User: The target is a GSKIP domain-containing protein from Mucoromycotina.

Target sequence: MRFGSLSAELDAITREFDYGIVPGSATVFVKDEVNCIGRLDLTLLEGVMIVLEVTDQGYKVTSCSPLCNVDPALSTAQTVQAHLEAPFESMENLLMTISPMFRARFQQALYDKLQSVQAQQQLDTPLFDTTASNDHNPFDELNHWMN

Starting binder: QSPAEQYRALRFRRRLASVVELVARSELPNPSVTFDVDGQTFTVSRRGRRFTLRDPGGRETELPQ

Co-folded model of the target and the binder:
Amino acid sequence: MRFGSLSAELDAITREFDYGIVPGSATVFVKDEVNCIGRLDLTLLEGVMIVLEVTDQGYKVTSCSPLCNVDPALSTAQTVQAHLEAPFESMENLLMTISPMFRARFQQALYDKLQSVQAQQQLDTPLFDTTASNDHNPFDELNHWMN
Amino acid sequence: QSPAEQYRALRFRRRLASVVELVARSELPNPSVTFDVDGQTFTVSRRGRRFTLRDPGGRETELPQ
């Protein structure tokens, strides 16, 4: 993945993944533009604090600290430990690999986006063809109820 | 200590350890790396095998090996 500046990439990371980690936890603490080395920490929803290194070579976890001695922190910490120093091509791939709760949040966000597109298609279709006919569809009510 | 103070202390220790690692691996003869904690700036420097931490007030402390 190419990025225009390390600073811009690090800023994007702290904003773009907040929905799937402990909110506000992603924080940059090293930004070395000359050598293209960024360090940030964040806390996974499972209760695991990780330190990440971002370079022009990719993304990797350099340390792992479970915040408590019970699952899911312990099991997720074991997964993170197995991937220490392993390079990833994207933050998404990294987080999807190590954090089951991030994976769930990502899937929910994708599902919500797909539902929004489906709802838009239903609105567009009935407005032009069915304004003079029945637009009360019991399946629409069921879809709403099931959400 | 409160759980919040314990979390903050852990975060500081991990950031410090991370920066020490970065300084230790540097090929420069006298490397230094600056990092931030809660809007305050710290600097880790190495000269030979001696590591020092400079806090925001300018106080320098030798770090243990």

All structures and binding effects here are computed rather than measured.

The first step makes Y7F and D36T in the binder. Y7, on its first helix, hydrogen-bonds to the target's T43 and rests against M49 and L67. D36, on its first strand, pairs backbones with the target's F29. Would this variant bind better or worse than the start?

Reply: Better, by prediction, so it becomes the parent. F7 gives up the hydrogen bond but keeps the target's M49 and L67, and T36 keeps the backbone pairing. Phenylalanine may suit that greasy patch, and threonine favors strands, but neither substitution is tested alone.

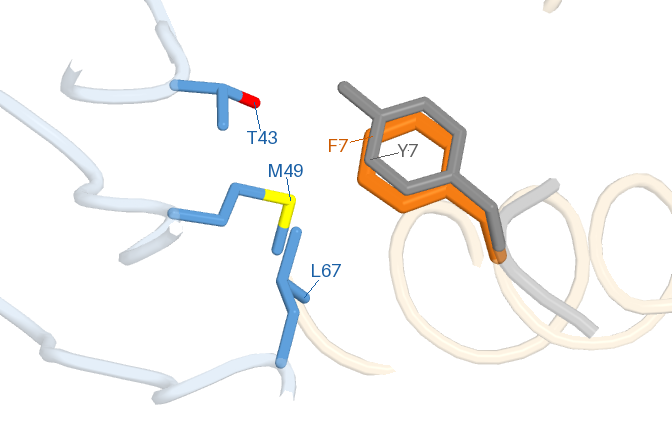
Y7F beside the target's T43, M49 and L67, with the old side chain gray, the new one orange and target residues blue. Dashes in these pictures mark polar contacts in a single prediction; the discussion ignores those that don't recur across predictions.

User: Next come L10F, V37S and E60V. The helix residue L10 touches the target's M49 and S65, while the binder's V37 and E60, both on strands, make no lasting contact. Is binding tighter or looser?

Reply: Tighter in the model, and all three carry forward. F10 adds the target's L67, while S37 and V60 stay off the interface. The binder's R11 leaves the target's M49, R14 loses a hydrogen bond to S65, and E21 no longer sits near the like-charged E53. The larger ring plausibly covers the hydrophobic patch better, though the other substitutions may contribute.

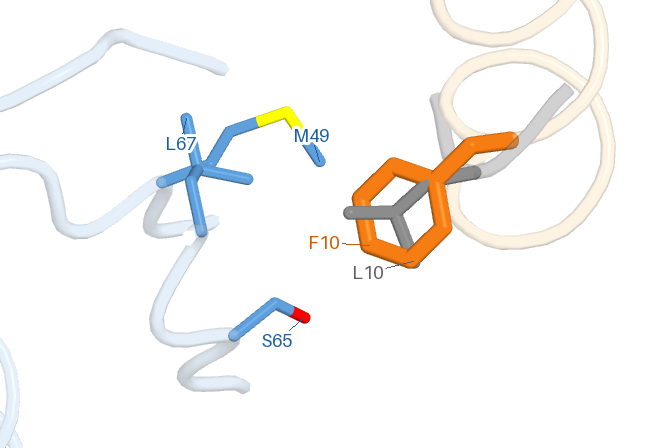
L10F with the target's M49, S65 and L67.

User: On the helix, R14 lies against the target's M49, and R15 touches F29 and forms a salt bridge with D41. Is the R14K, R15Q variant predicted to bind more strongly?

Reply: No, it appears comparable, and the parent stays. K14 still touches the target's M49, while Q15 keeps F29 and hydrogen-bonds to D41. A neutral polar partner for that aspartate seems sufficient.

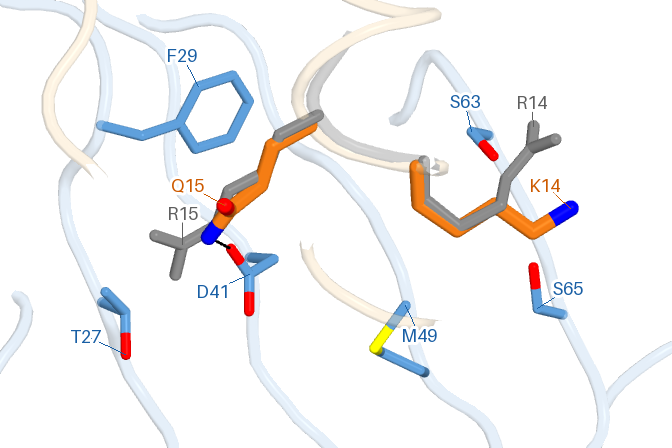
R14K and R15Q near the target's F29, D41 and M49.

User: Take R11E, R15K and L22F, all on the helix. R11 touches the target's D41, R15 meets F29 and D41, and L22 nestles against V30, I37 and R39. Does the binder become less sticky?

Reply: Yes, it is predicted to be far less sticky. E11 puts a negative charge beside the target's D41, K15 loses the salt bridge, and F22 retains only I37. The binder's R14 takes over the bridge to D41, but charge repulsion and a poorly fitting ring may outweigh that.

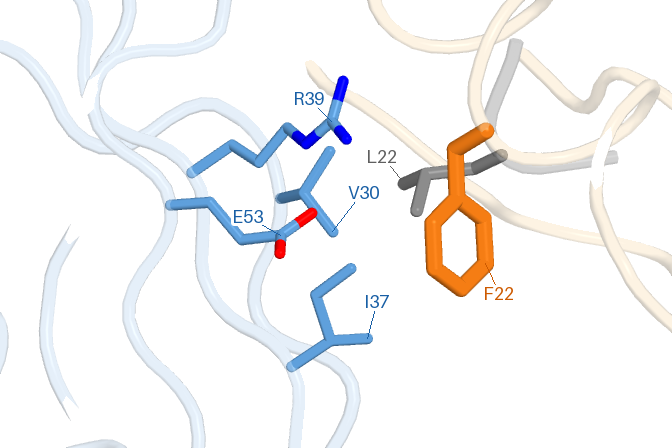
L22F with the target's V30, I37 and R39.

User: What about R15Q, L22F and T36I? R15 and L22 have those same contacts, and T36 pairs with the backbone of the target's F29. Better or worse than the parent?

Reply: Far worse, by prediction. Q15 hydrogen-bonds to the target's D41 and I36 keeps the pairing, but F22 again holds only I37, and the binder's V33 loses the target's V30. Since R15Q was tolerated earlier, the ring at 22 is the likelier culprit, though T36I is not excluded.

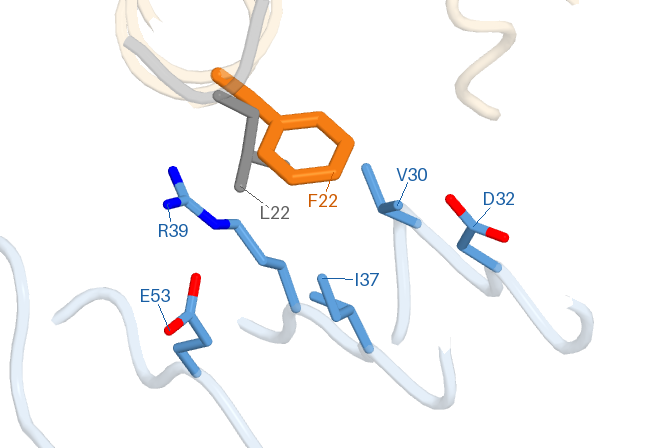
L22F among the target's V30, D32, I37 and R39.

User: Now R11K, L22V and R25D. R11 touches the target's D41, and L22 touches V30, I37 and R39. The helix residue R25 forms a salt bridge with the target's E53 but lies near the positive R39 and K60. Tighter or looser?

Reply: Much looser in the prediction, with no reliable binding arrangement from which to read contacts. Valine may be too short to fill leucine's place, but the three effects cannot be separated.

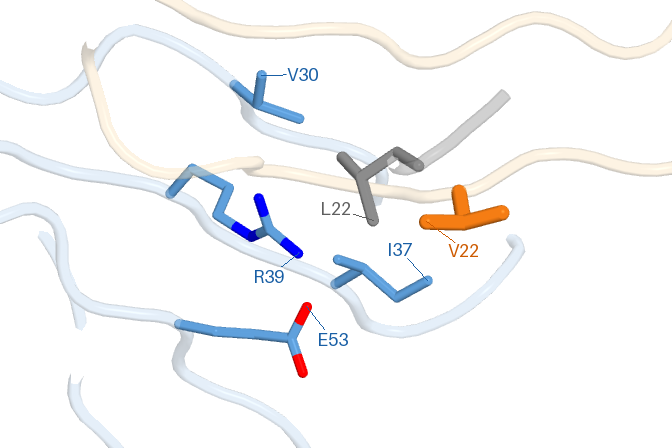
L22V, laid onto the parent's pose, with the target's V30, I37 and R39.

User: Is binding predicted to strengthen with L22M and R25E? These also replace the leucine against the target's V30, I37 and R39, and the arginine bridging to E53.

Reply: No, it looks comparable. M22 keeps all of leucine's partners, suggesting that a flexible aliphatic chain fits here. E25 has no lasting contact, so the lost salt bridge may have been offset all along by repulsion from the target's R39 and K60.

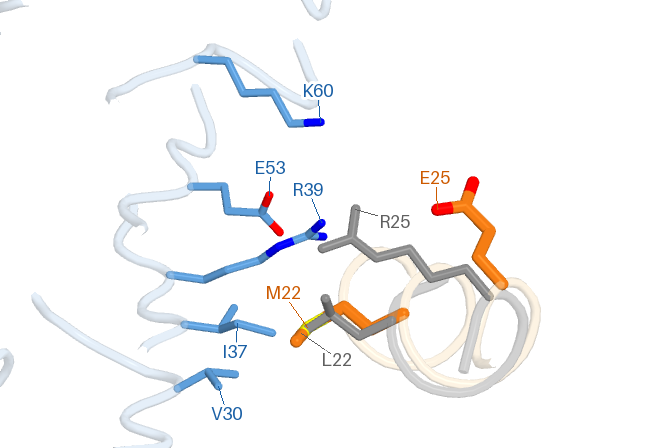
L22M and R25E with the target's V30, I37, R39, E53 and K60.

User: Consider R15V, S18T and F35A. R15, the helix residue S18 and the strand residue F35 all touch the target's F29. R15 also bridges to D41, and S18 hydrogen-bonds to R39, including through backbone. Does stickiness fall?

Reply: Yes, sharply in the model, which cannot place the binder with confidence. All three substitutions alter the surroundings of the target's F29, so losing the fit around that ring is a plausible cause.

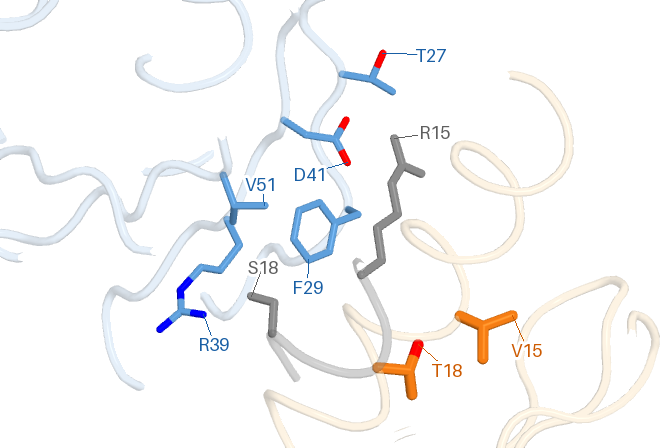
S18T and R15V, laid onto the parent's pose, near the target's F29, R39 and D41.

User: And S18P with V33Q? S18 meets the target's F29 and R39, and V33, on the first strand, touches V30. Better or worse?

Reply: The prediction is far worse, again without a dependable pose. Proline lacks serine's hydroxyl and tends to disrupt helices, while glutamine puts a polar group at a hydrophobic contact. Either could be responsible.

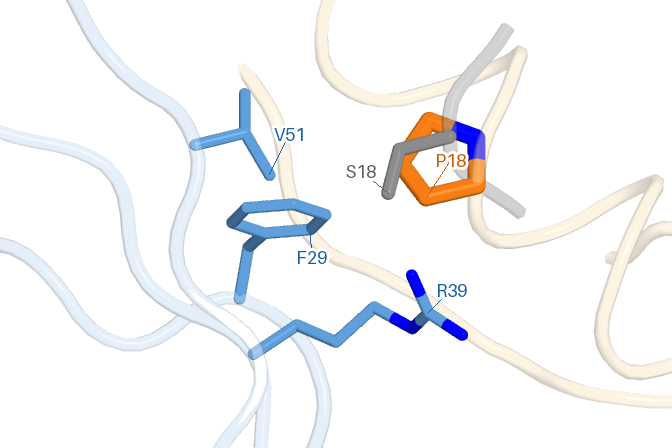
S18P near the target's F29, R39 and V51.

User: This step combines R25D and D38E. R25 bridges to the target's E53 near R39 and K60, and the binder's D38 sits in a loop with no regular target contact. Tighter or looser?

Reply: Neither; it is predicted to bind about as well. Neither new side chain engages the target steadily, and the binder's L22 slips off the target's V30. R25 looks dispensable, which shifts suspicion for the earlier collapse with R25D toward L22V or R11K.

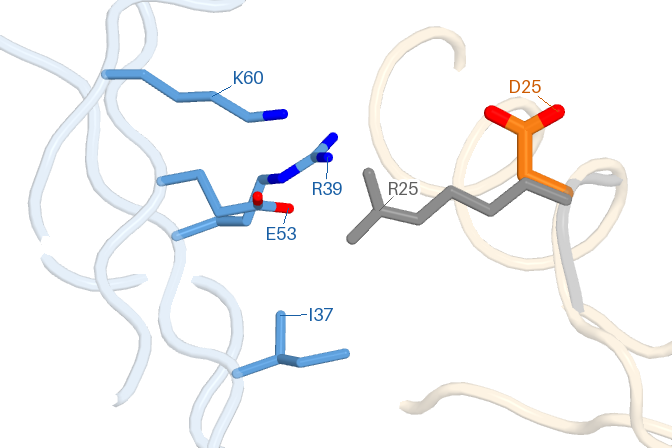
R25D with the target's R39, E53 and K60.

User: Next are F10L, R11A and F35V. F10 covers the target's M49, S65 and L67, R11 touches D41, and F35 touches F29. Is stronger binding predicted?

Reply: No, it appears much weaker. L10 keeps only the target's M49, A11 merely grazes that residue, and V35 no longer holds F29. Every side chain shrinks, so less buried surface is the probable cost.

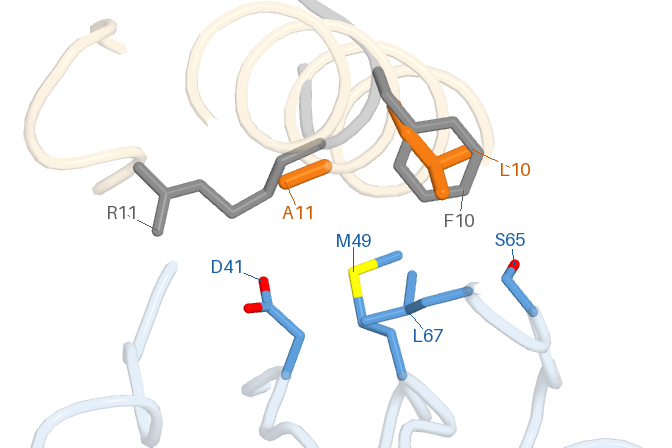
F10L and R11A with the target's D41, M49, S65 and L67.

User: With R11Y and F35W, replacing the arginine against the target's D41 and the phenylalanine against F29, is the binder less sticky?

Reply: No, it is modelled as about equally sticky. Y11 touches the target's D41 and M49 and hydrogen-bonds to T43, while W35 keeps F29. The binder's F7 loses the target's M49, perhaps offsetting the additions. Both positions seem to have room for a large aromatic.

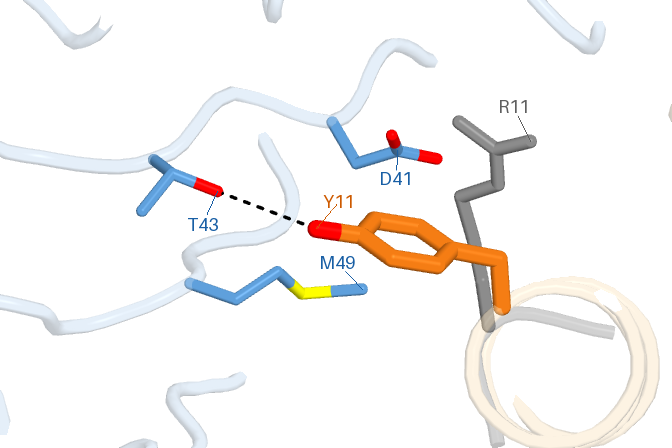
R11Y with the target's D41, T43 and M49.

User: How about R14L and V19L? On the helix, R14 touches the target's M49 and V19 touches F29. Better or worse?

Reply: Far worse, by prediction, even though L14 adds the target's V51 and L19 adds V30. The binder's L22 and V33 both lose that same V30, so the bulkier L19 may crowd its neighbors out. Removing the charge at 14 could also matter.

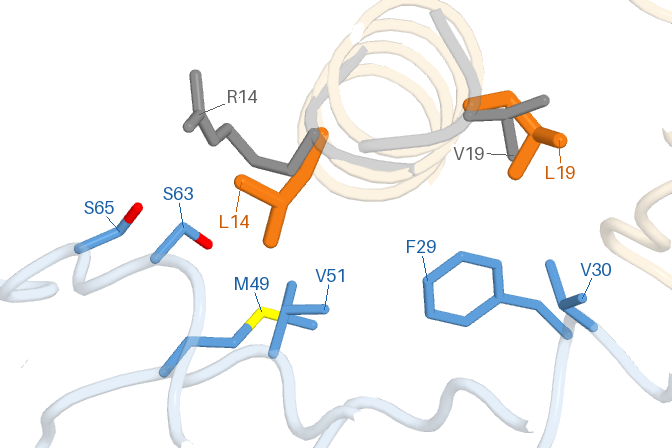
R14L and V19L with the target's F29, V30, M49 and V51.

User: F7Y, F10L and S37V restore starting residues. F7 touches the target's M49, F10 covers M49, S65 and L67, and S37 makes no steady contact. Tighter or looser than the parent?

Reply: Much looser, as computed. Y7 regains the target's L67 and the hydrogen bond to T43, but L10 holds only M49, and the binder's V37 stays off the interface. This fits a preference for phenylalanine at 10 without isolating it.

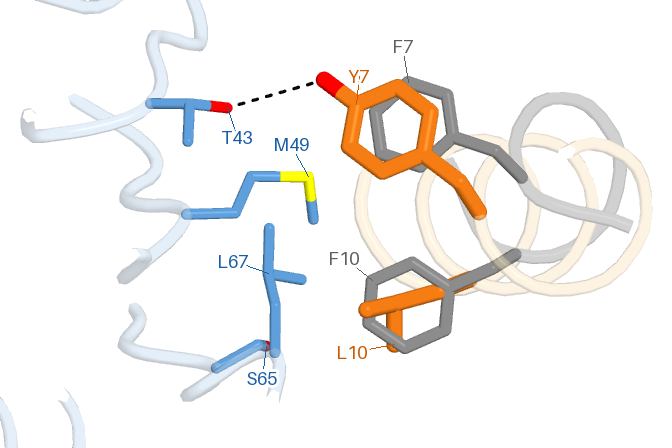
F7Y and F10L with the target's T43, M49, S65 and L67.

User: Now R11G, R15M and E21Q. R11 touches the target's D41, R15 meets F29 and D41, and E21, also on the helix, forms a salt bridge with R39. Is binding predicted to strengthen?

Reply: No, it appears weaker. G11 loses contact, M15 keeps only the target's F29, and Q21 hydrogen-bonds to R39. The binder's R14 picks up a salt bridge to the target's D41, perhaps cushioning the loss of the original charge pairs. Glycine may also loosen the helix.

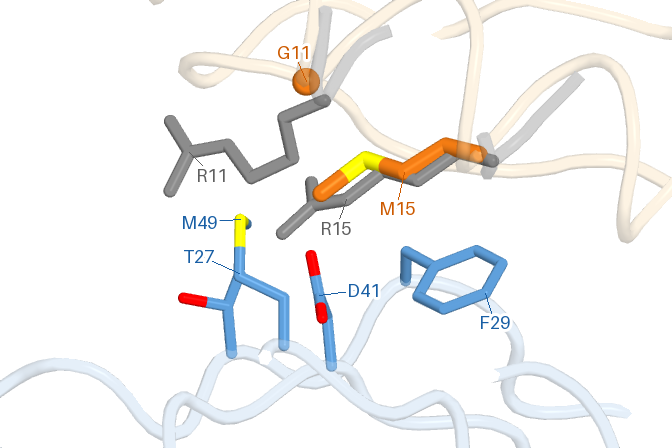
R11G and R15M near the target's F29, D41 and M49.

User: Take F7N, F10M and S18N. Both phenylalanines touch the target's M49, F10 also reaches S65 and L67, and S18 meets F29 and R39. Does the binder become less sticky?

Reply: Yes, far less in the model. N18 keeps serine's partners and adds a hydrogen bond to the target's T62, but N7 and M10 both disengage. Uncovering the hydrophobic patch probably costs more than a polar contact can repay.

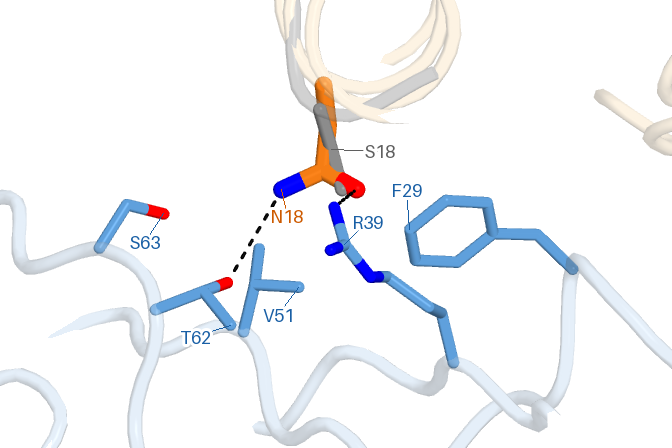
S18N with the target's F29, R39 and T62.

User: What of R25F and F35Y? R25 bridges to the target's E53, and F35 rests on F29. Better or worse?

Reply: Far worse, by prediction. The binder shifts, neither new ring makes lasting contact, and T36 loses its backbone pairing with the target's F29. Tryptophan was tolerated at 35, so tyrosine's hydroxyl is a likelier problem than size, although F25 could also drive the shift.

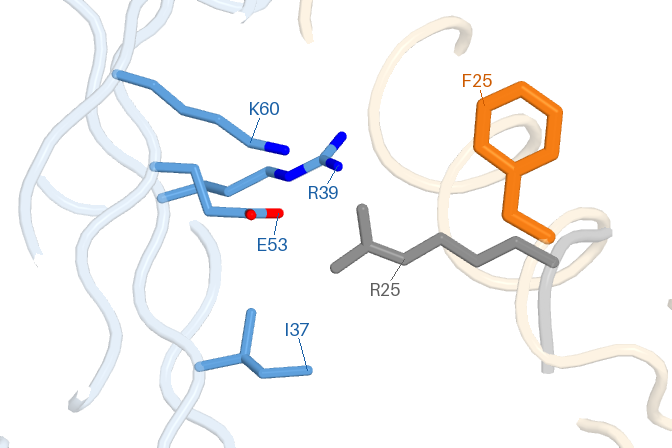
R25F near the target's I37, R39, E53 and K60.

User: Consider F7Y, F10Q and V19A. F7 touches the target's M49, F10 covers M49, S65 and L67, and V19 touches F29. Tighter or looser?

Reply: Looser, according to the prediction. Y7 keeps the target's M49, but Q10 and A19 lose their contacts, and the binder's S18 loses its backbone hydrogen bond to the target's R39. Reduced hydrophobic packing is the likely cost. The contacts don't explain why the drop is milder than in other steps that replace F10.

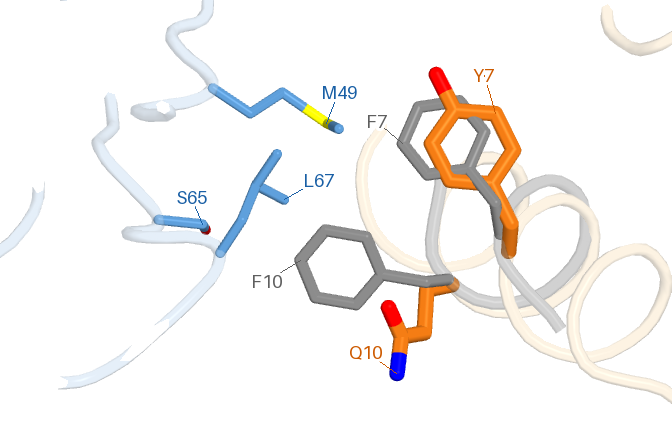
F7Y and F10Q with the target's M49, S65 and L67.

User: Which design is best overall, and what does this target want from a binder?

Reply: The best is the parent from the second step, carrying Y7F, L10F, D36T, V37S and E60V. It is predicted to bind far better than the start, with a confidently modelled interface.

Final binder: QSPAEQFRAFRFRRRLASVVELVARSELPNPSVTFTSDGQTFTVSRRGRRFTLRDPGGRVTELPQ

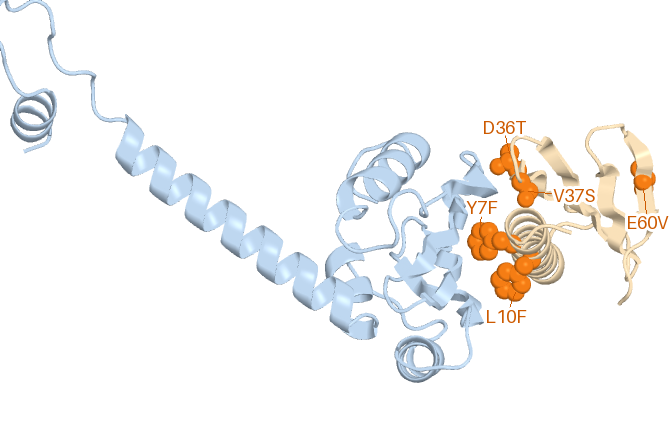
The final complex, with the target pale blue, the binder pale orange and side chains that differ from the start as orange spheres.

The predictions favor a helix lying across the target's strands, alongside a binder strand whose residue 36 pairs backbones with the target's F29. Since substitutions always come in groups, individual preferences are inferences.

On the target's M49 and L67 patch, they favor phenylalanine at binder position 10, supported by another at 7. Around the target's F29, they favor the small S18, which also hydrogen-bonds to R39, valine at 19, and phenylalanine or tryptophan at 35. Near the target's V30 and I37, they favor leucine or methionine at 22, with V33 alongside.

The target's D41 is best met by arginine or glutamine at binder position 15, and by arginine or tyrosine at 11. Position 14 accepts arginine or lysine, E21 complements the target's R39, and 25 tolerates either charge.

The predictions argue against smaller or polar replacements for F10, an acid facing the target's D41, phenylalanine or valine at 22, small side chains or tyrosine at 35, proline in the helix, and resizing S18 or V19. Added contacts seem to help only when the existing hydrophobic fit survives.